The target was a NUDIX domain-containing protein from Bacillales.

Target sequence: MREGIIRPLVICVFQQEDTILVAEGYDPLKEDYFYRPIGGGIEFGESSEEALIREMKEELDTSITDLAYLGTLENIFSFNGNIGHEIVRVYDASFTDNSFNKASTFEGIEDNGELFKVMRLPIQTFRSGELRLVPENLLKLFEVNDIARK

Starting nanobody, numbered sequentially along the chain: QVQLQESGGGLVQAGDSLRLSCAASGRDFRAYRIGWFRQAPGKEREFVAASSRIPLYADSVKGRFTISRNNAKNTVYLQMNSLKPEDTAVYYCVAADIDTGDLGDESDPRTYWGQGTQVTVSS

Predicted structure:
Amino acid sequence: MREGIIRPLVICVFQQEDTILVAEGYDPLKEDYFYRPIGGGIEFGESSEEALIREMKEELDTSITDLAYLGTLENIFSFNGNIGHEIVRVYDASFTDNSFNKASTFEGIEDNGELFKVMRLPIQTFRSGELRLVPENLLKLFEVNDIARK
Amino acid sequence: QVQLQESGGGLVQAGDSLRLSCAASGRDFRAYRIGWFRQAPGKEREFVAASSRIPLYADSVKGRFTISRNNAKNTVYLQMNSLKPEDTAVYYCVAADIDTGDLGDESDPRTYWGQGTQVTVSS
Repeated sequence: MREGIIRPLVICVFQQEDTILVAEGYDPLKEDYFYRPIGGGIEFGESSEEALIREMKEELDTSITDLAYLGTLENIFSFNGNIGHEIVRVYDASFTDNSFNKASTFEGIEDNGELFKVMRLPIQTFRSGELRLVPENLLKLFEVNDIARK
Repeated sequence: QVQLQESGGGLVQAGDSLRLSCAASGRDFRAYRIGWFRQAPGKEREFVAASSRIPLYADSVKGRFTISRNNAKNTVYLQMNSLKPEDTAVYYCVAADIDTGDLGDESDPRTYWGQGTQVTVSS
């Protein structure tokens, strides 16, 4: 018997013009790629803003500024045959360090040895359906917040 | 404050590899974001790479260069593979305070720079 967990997460889109920053993922059961803004888990006792700031320092050794709360998504999904359930706080922000304007991709290796690839992609790539953006309702949240008009 | 000392440059042939080292001295090595810039003759300094858990690379070096960090030795490395003549430059190690600095702004007076090490790639 498997115990389900609802996970509180924060993500940030880091919009520049009509582009956002996303991490590439792969679902081996569905045999497809998906793309998700970067962020992480919210720890006990911290706000979602505090979690976002902490995650950026841990992963990228950087500060962020101009944080804007975009909304919260309830994300119930299937990944590799398992049901996931997340409550996702969504932000926009800017990096304080200009090095992030000098690279279009960055890559790392996760603890499990898998490649972790982050890239800046046009929002239209997701609106057209060419690439799959998750959580599913993130595009709708962009419309509500007037992010990169159609 | 931090002081930076590069080593490992030299003359190599296209397709060769080199490993640059940047040794940092001073207080609180972990408070600094550390990376590399380069300057080819007659050109502006250009960003190459920045160390972090998810490293950043300039598009021109992605897939060929790898940055890594050893906190126990206060050292950052730049492994440069498949070198091309256009990689010929003086390579500078740079450091900026994670909270207050801007590593990516080559004119920021708060950024610490090494003296540079020459890399020359012949055809």

Every structure here was a computed model of target and binder together, and every binding outcome a prediction rather than a measurement.

## R53K

The first mutant carried R53K in the binder's CDR2, and predicted binding was essentially unchanged. Arginine had rested against target E59, forming a salt bridge and a backbone-to-backbone hydrogen bond with it. Lysine kept all of that, suggesting that either long, positive side chain could serve. The starting design remained the parent sequence.

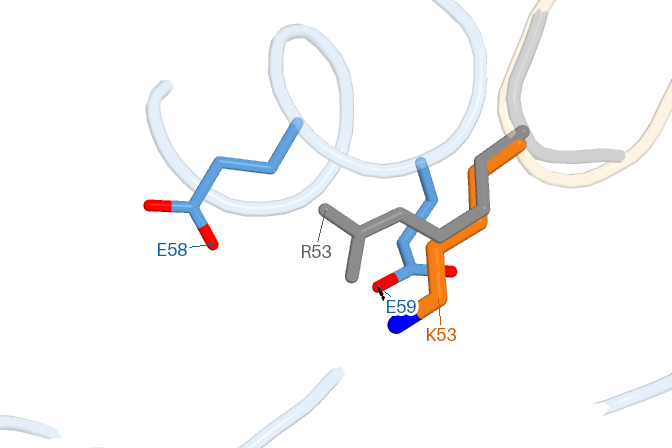
R53K beside target E58 and E59, with the old side chain in gray, the new one in orange and target residues in blue. Only one of the repeated predictions is pictured each time, with dashes for its possible hydrogen bonds; a bond that most other predictions lack is treated as absent in the text.

## R33L

R33L, in CDR1, underperformed badly in silico. Arginine had formed a salt bridge with target D97, hydrogen-bonded to S99 and the L60 backbone, and leaned on D61 and F100. Leucine retained only F100, and contacts shifted in the binder's CDR2. A short hydrocarbon apparently could not replace arginine's reach and polar tip, and the swap was dropped.

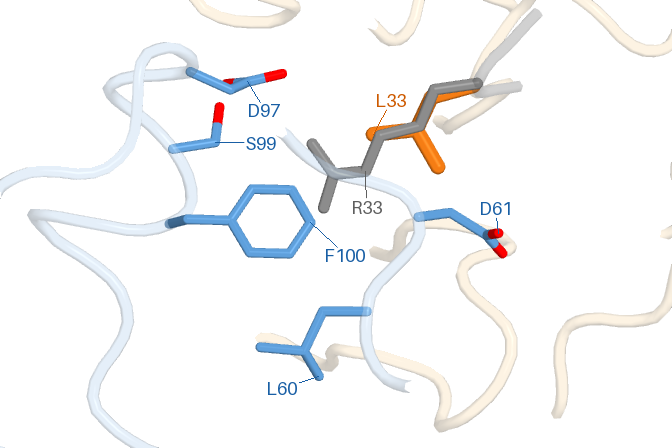
R33L among target L60, D61, D97, S99 and F100.

## L56T

Predicted binding was reduced by the CDR2 swap L56T. Leucine had nestled against target S99, F100 and F106. Threonine still met the phenylalanines but lost S99, while binder D59 lost its hydrogen bond to the target S104 backbone. The smaller, more polar residue probably filled this aromatic patch less well, so leucine stayed.

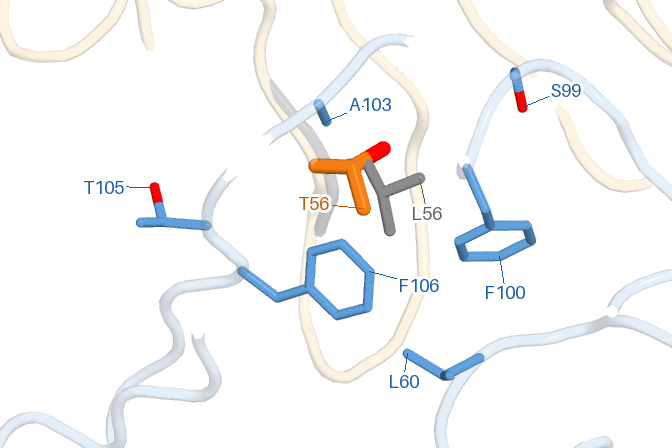
L56T and the target surface around S99, F100 and F106.

## I54V

The CDR2 mutant I54V outperformed the parent sequence in silico. Isoleucine had touched target L60, F106 and F116, with a main-chain hydrogen bond to E59, whereas valine lay against L60, F106 and E107. Elsewhere, binder F47 reached target A103, and binder R53 hydrogen-bonded to the target E58 backbone. Binder R33 moved its hydrogen bond from the backbone of target L60 to that of D61 and released S99.

Trimming the side chain while keeping it hydrophobic may have let the interface settle differently. I54V was carried forward.

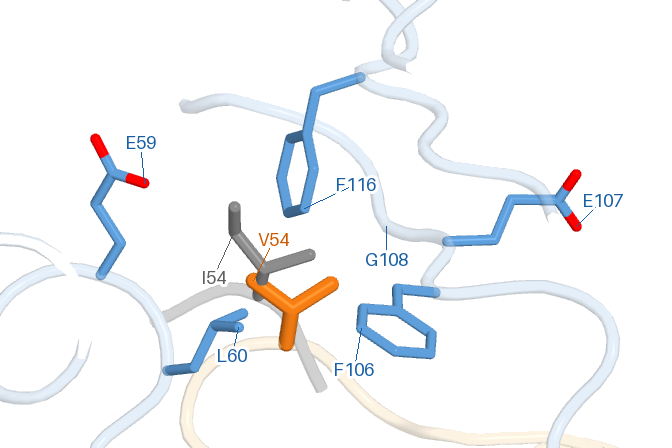
I54V near target E59, L60, F106, E107 and F116.

## R33Y

On the new parent sequence, R33Y was computed to be strongly unfavorable. Arginine had engaged target D97, F100 and the D61 backbone, but the tyrosine mutant could not be placed reliably on the target. A rigid, neutral ring was plausibly a poor substitute for a flexible cation beside D97. It was discarded.

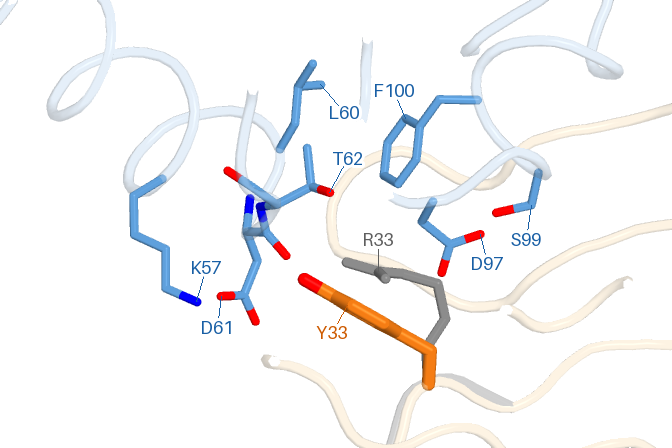
R33Y laid onto the earlier design's pose, near target D61, D97 and F100.

## R33N

With R33N, predicted binding was reduced. Asparagine only grazed target D97, giving up arginine's salt bridge, hydrogen bond and contact with F100. A salt bridge from binder R53 to target D61 also disappeared. Aliphatic, aromatic and small polar replacements had now all fallen short, suggesting a need for length and positive charge together. R33 stayed.

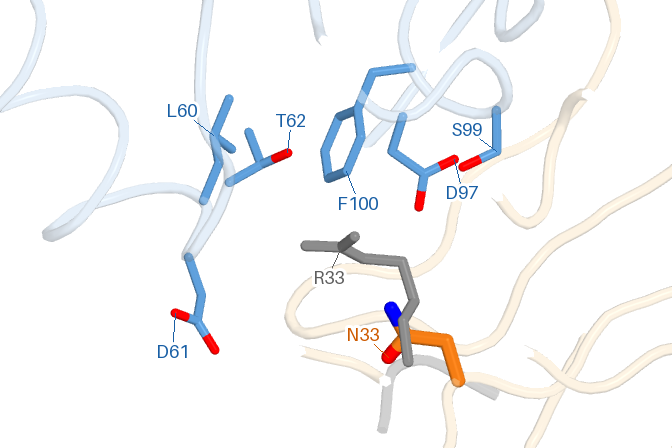
R33N with target residues including D61, D97 and F100.

## D102Y

In CDR3, D102Y underperformed by a wide margin in silico and was set aside. Aspartate had sat against target D97 and N98, hydrogen-bonding to both the side chain and backbone of N98. Tyrosine removed the like-charge pairing with D97, yet no dependable bound arrangement emerged. The compact fit at N98 may have outweighed that repulsion.

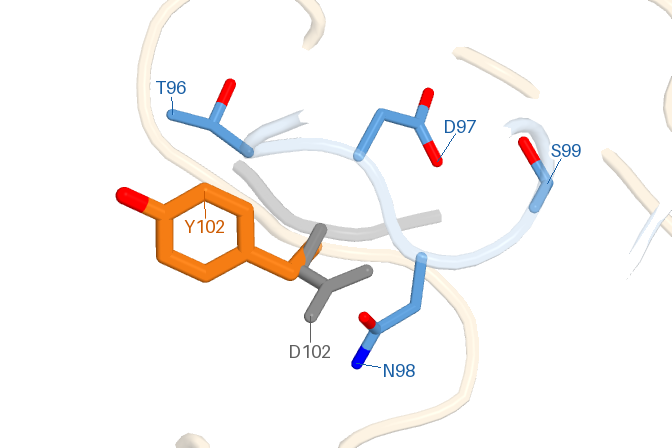
D102Y beside target T96, D97, N98 and S99.

## L103G

Predicted binding was sharply reduced for the neighboring CDR3 swap, L103G. Leucine had contacted target S99 while its backbone hydrogen-bonded to D97. The mutant's position on the target was uncertain. Glycine could in principle make the same backbone bond, so leucine's side chain perhaps helped hold the loop in shape. Leucine was retained.

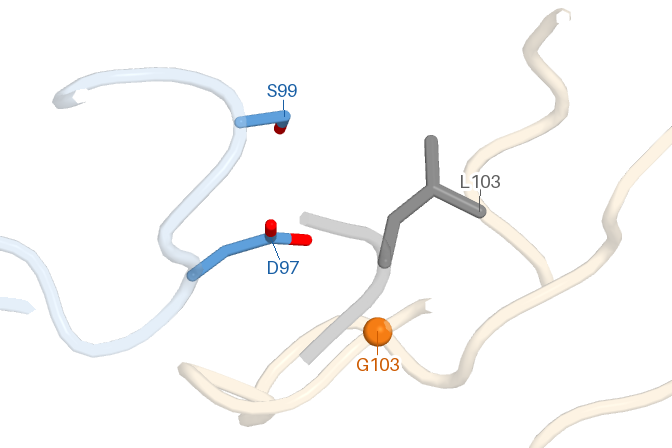
L103G superimposed on the earlier design's pose, with target D97 and S99.

## G104M

G104M, also in CDR3, was computed to be highly unfavorable. Glycine's backbone had hydrogen-bonded to target D97 and K102. Methionine lost those bonds and instead pressed against N98, S99 and K102. New contacts appeared elsewhere, but binder R53 lost its salt bridge with target D61, and binder F47 left target A103. The added side chain likely obstructed the backbone's close approach, and the swap went no further.

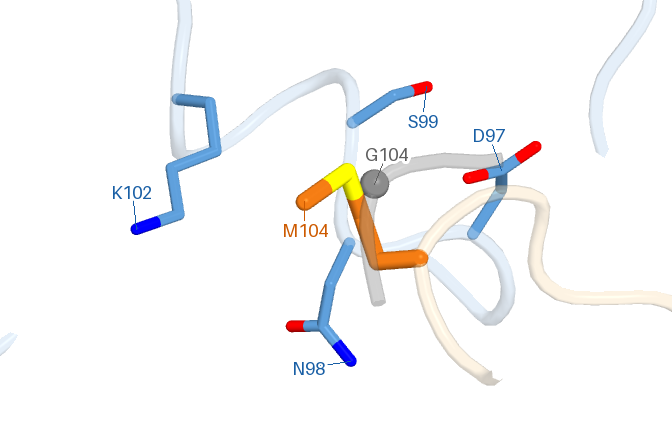
G104M facing target D97, N98, S99 and K102.

## L103R

The L103R mutant greatly underperformed the parent sequence in silico. Where leucine had met target D97 and S99, the arginine version gave no trustworthy complex to inspect. Neither removing the side chain nor making it long and charged was tolerated, consistent with a role for leucine in supporting the loop. L103 stayed.

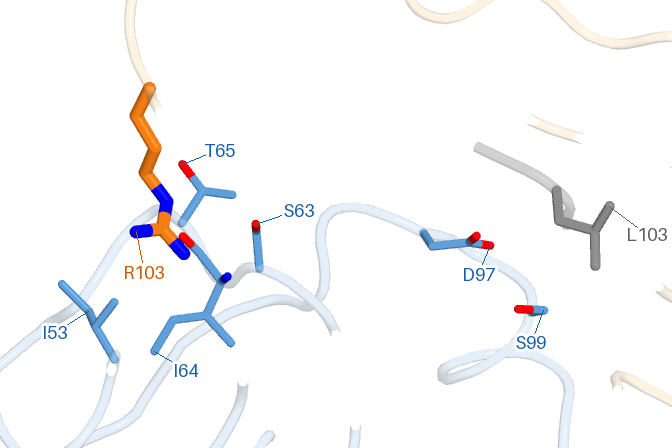
R103 of the L103R mutant laid onto the earlier design's pose, near target S63, I64, T65, D97 and S99.

## D99F

For D99F in CDR3, predicted binding was greatly reduced. Aspartate had formed a salt bridge with target K57 while lying close to the negative D61. The mutant had no well-defined placement, so this result alone could not separate loss of the charge from the burden of a bulky aromatic ring. The swap was not kept.

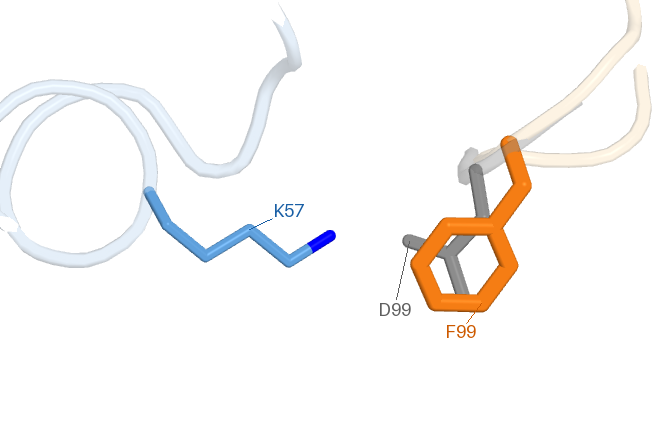
D99F overlaid on the earlier design's pose, beside target K57.

## P55M

P55M, in CDR2, outperformed the parent sequence by a large margin in silico. Proline and methionine both made a backbone-to-backbone hydrogen bond with target E107. Around them, binder Y57 gained contact with target E107 and binder R33 settled against target D97, while binder R53 lost its salt bridge with target D61.

Methionine added no side-chain contact, so the contacts did not fully explain the size of the gain. Releasing proline's backbone constraint may have helped CDR2 lie along the target strand. P55M joined I54V in the parent sequence.

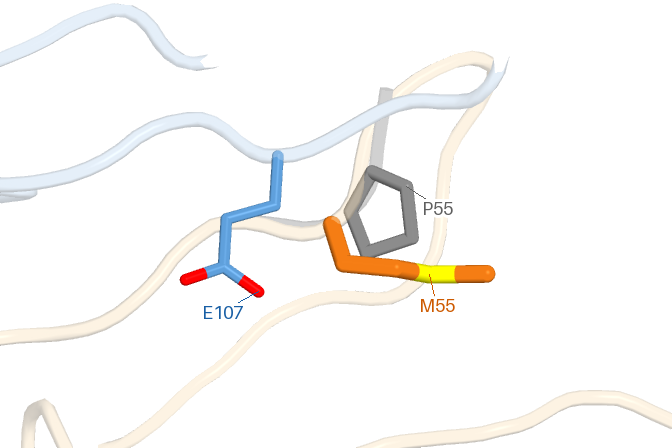
P55M next to target E107.

## D105N

The CDR3 swap D105N was computed to be roughly neutral. Aspartate and asparagine each merely brushed target N98, so the charge seemed to matter little at this peripheral spot. The parent sequence stood.

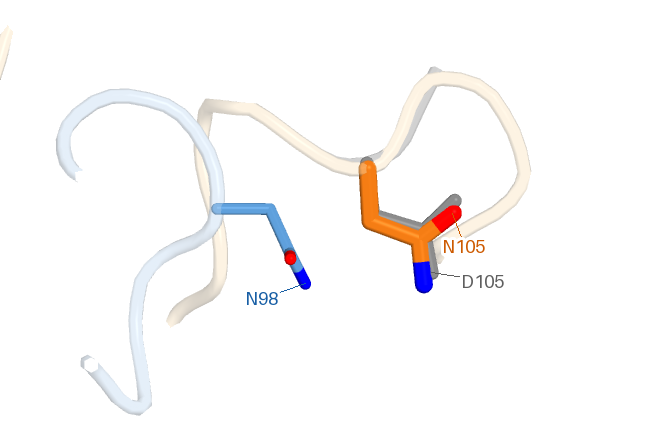
D105N alongside target N98.

## D99S

Predicted binding was about the same with D99S, which was not adopted. Serine made no stable target contact, losing both the attraction to K57 and the repulsion from D61, while binder L103 picked up contact with target S99. These effects may have offset one another. Since the salt bridge appeared dispensable, phenylalanine's earlier penalty more likely reflected its bulk or hydrophobicity.

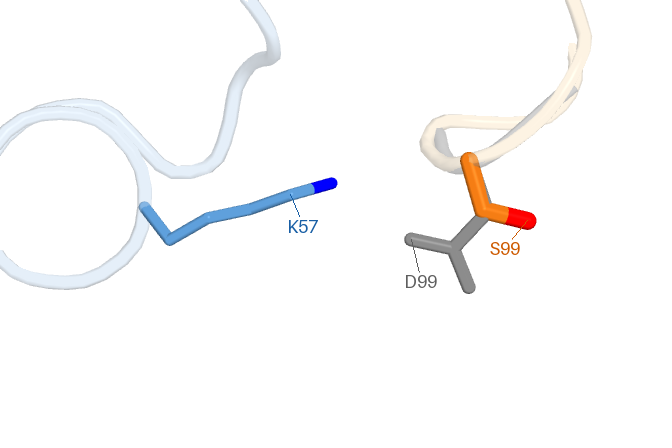
D99S shown with target K57.

## V54E

Back in CDR2, V54E was computed to be unfavorable. In this parent sequence, valine touched target L60, F106, E107 and F116. Glutamate lost F106, and binder D59 lost a hydrogen bond to target S104. A carboxylate was probably ill suited to a hydrophobic patch bordered by the acidic E107. Valine was kept.

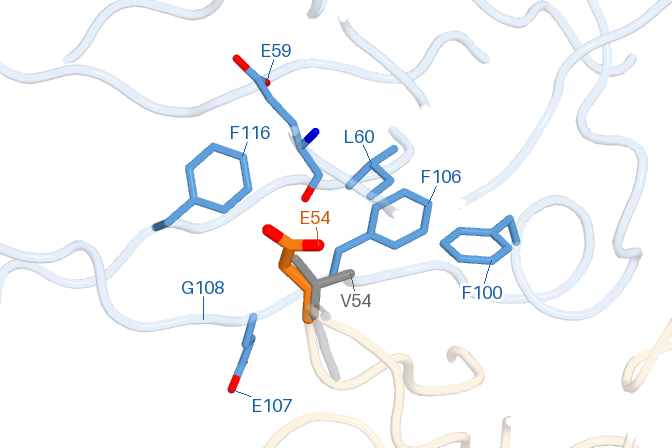
V54E amid target residues including L60, F106, E107 and F116.

## D59Q

D59Q, in CDR2, performed on a par with the parent sequence in silico. Like aspartate, glutamine lay against target S104 and hydrogen-bonded to it through both backbone and side chain. Hydrogen bonding seemed more important here than charge, and D59 was left in place.

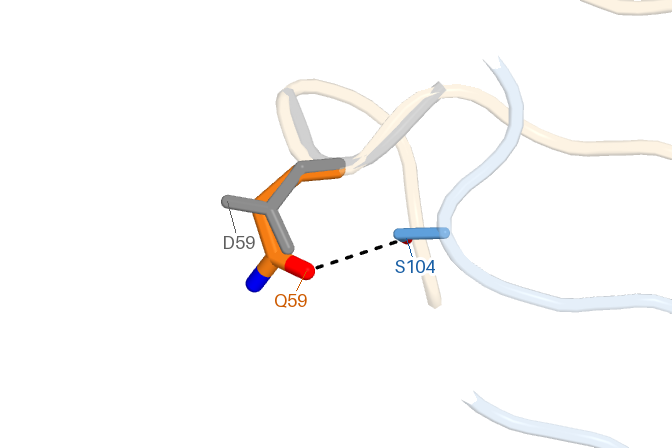
D59Q adjacent to target S104.

## The resulting design and the target's preferences

The best design overall was I54V/P55M, with predicted binding greatly improved over the start and a confidently modeled interface.

Final sequence: QVQLQESGGGLVQAGDSLRLSCAASGRDFRAYRIGWFRQAPGKEREFVAASSRVMLYADSVKGRFTISRNNAKNTVYLQMNSLKPEDTAVYYCVAADIDTGDLGDESDPRTYWGQGTQVTVSS

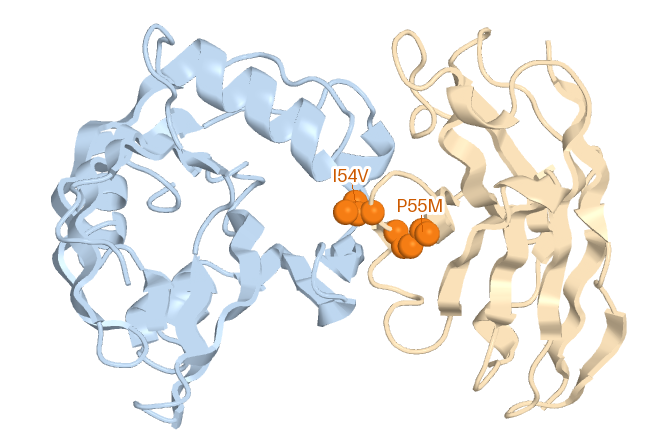
The whole final complex, with the target in pale blue, the binder in pale orange and the side chains changed by I54V/P55M as orange spheres.

The predictions favored a CDR2 that paired its backbone with target S104, T105 and E107 and covered the hydrophobic surface of L60, F100, F106 and F116. On the binder, that meant compact valine at 54 over isoleucine or glutamate, methionine over proline at 55, and leucine over threonine at 56. Framework F47 also touched the target but was never varied.

Around target D97 to K102, the models favored binder R33 for its charge and reach, along with a closely fitted CDR3: hydrogen-bonding aspartate at 102, leucine at 103 and glycine at 104. Every replacement tried at those positions reduced predicted binding, as did phenylalanine at binder position 99, making these the swaps to avoid. The predictions left more room for polar exchanges, accepting lysine at binder position 53, glutamine at 59, serine at 99 and asparagine at 105.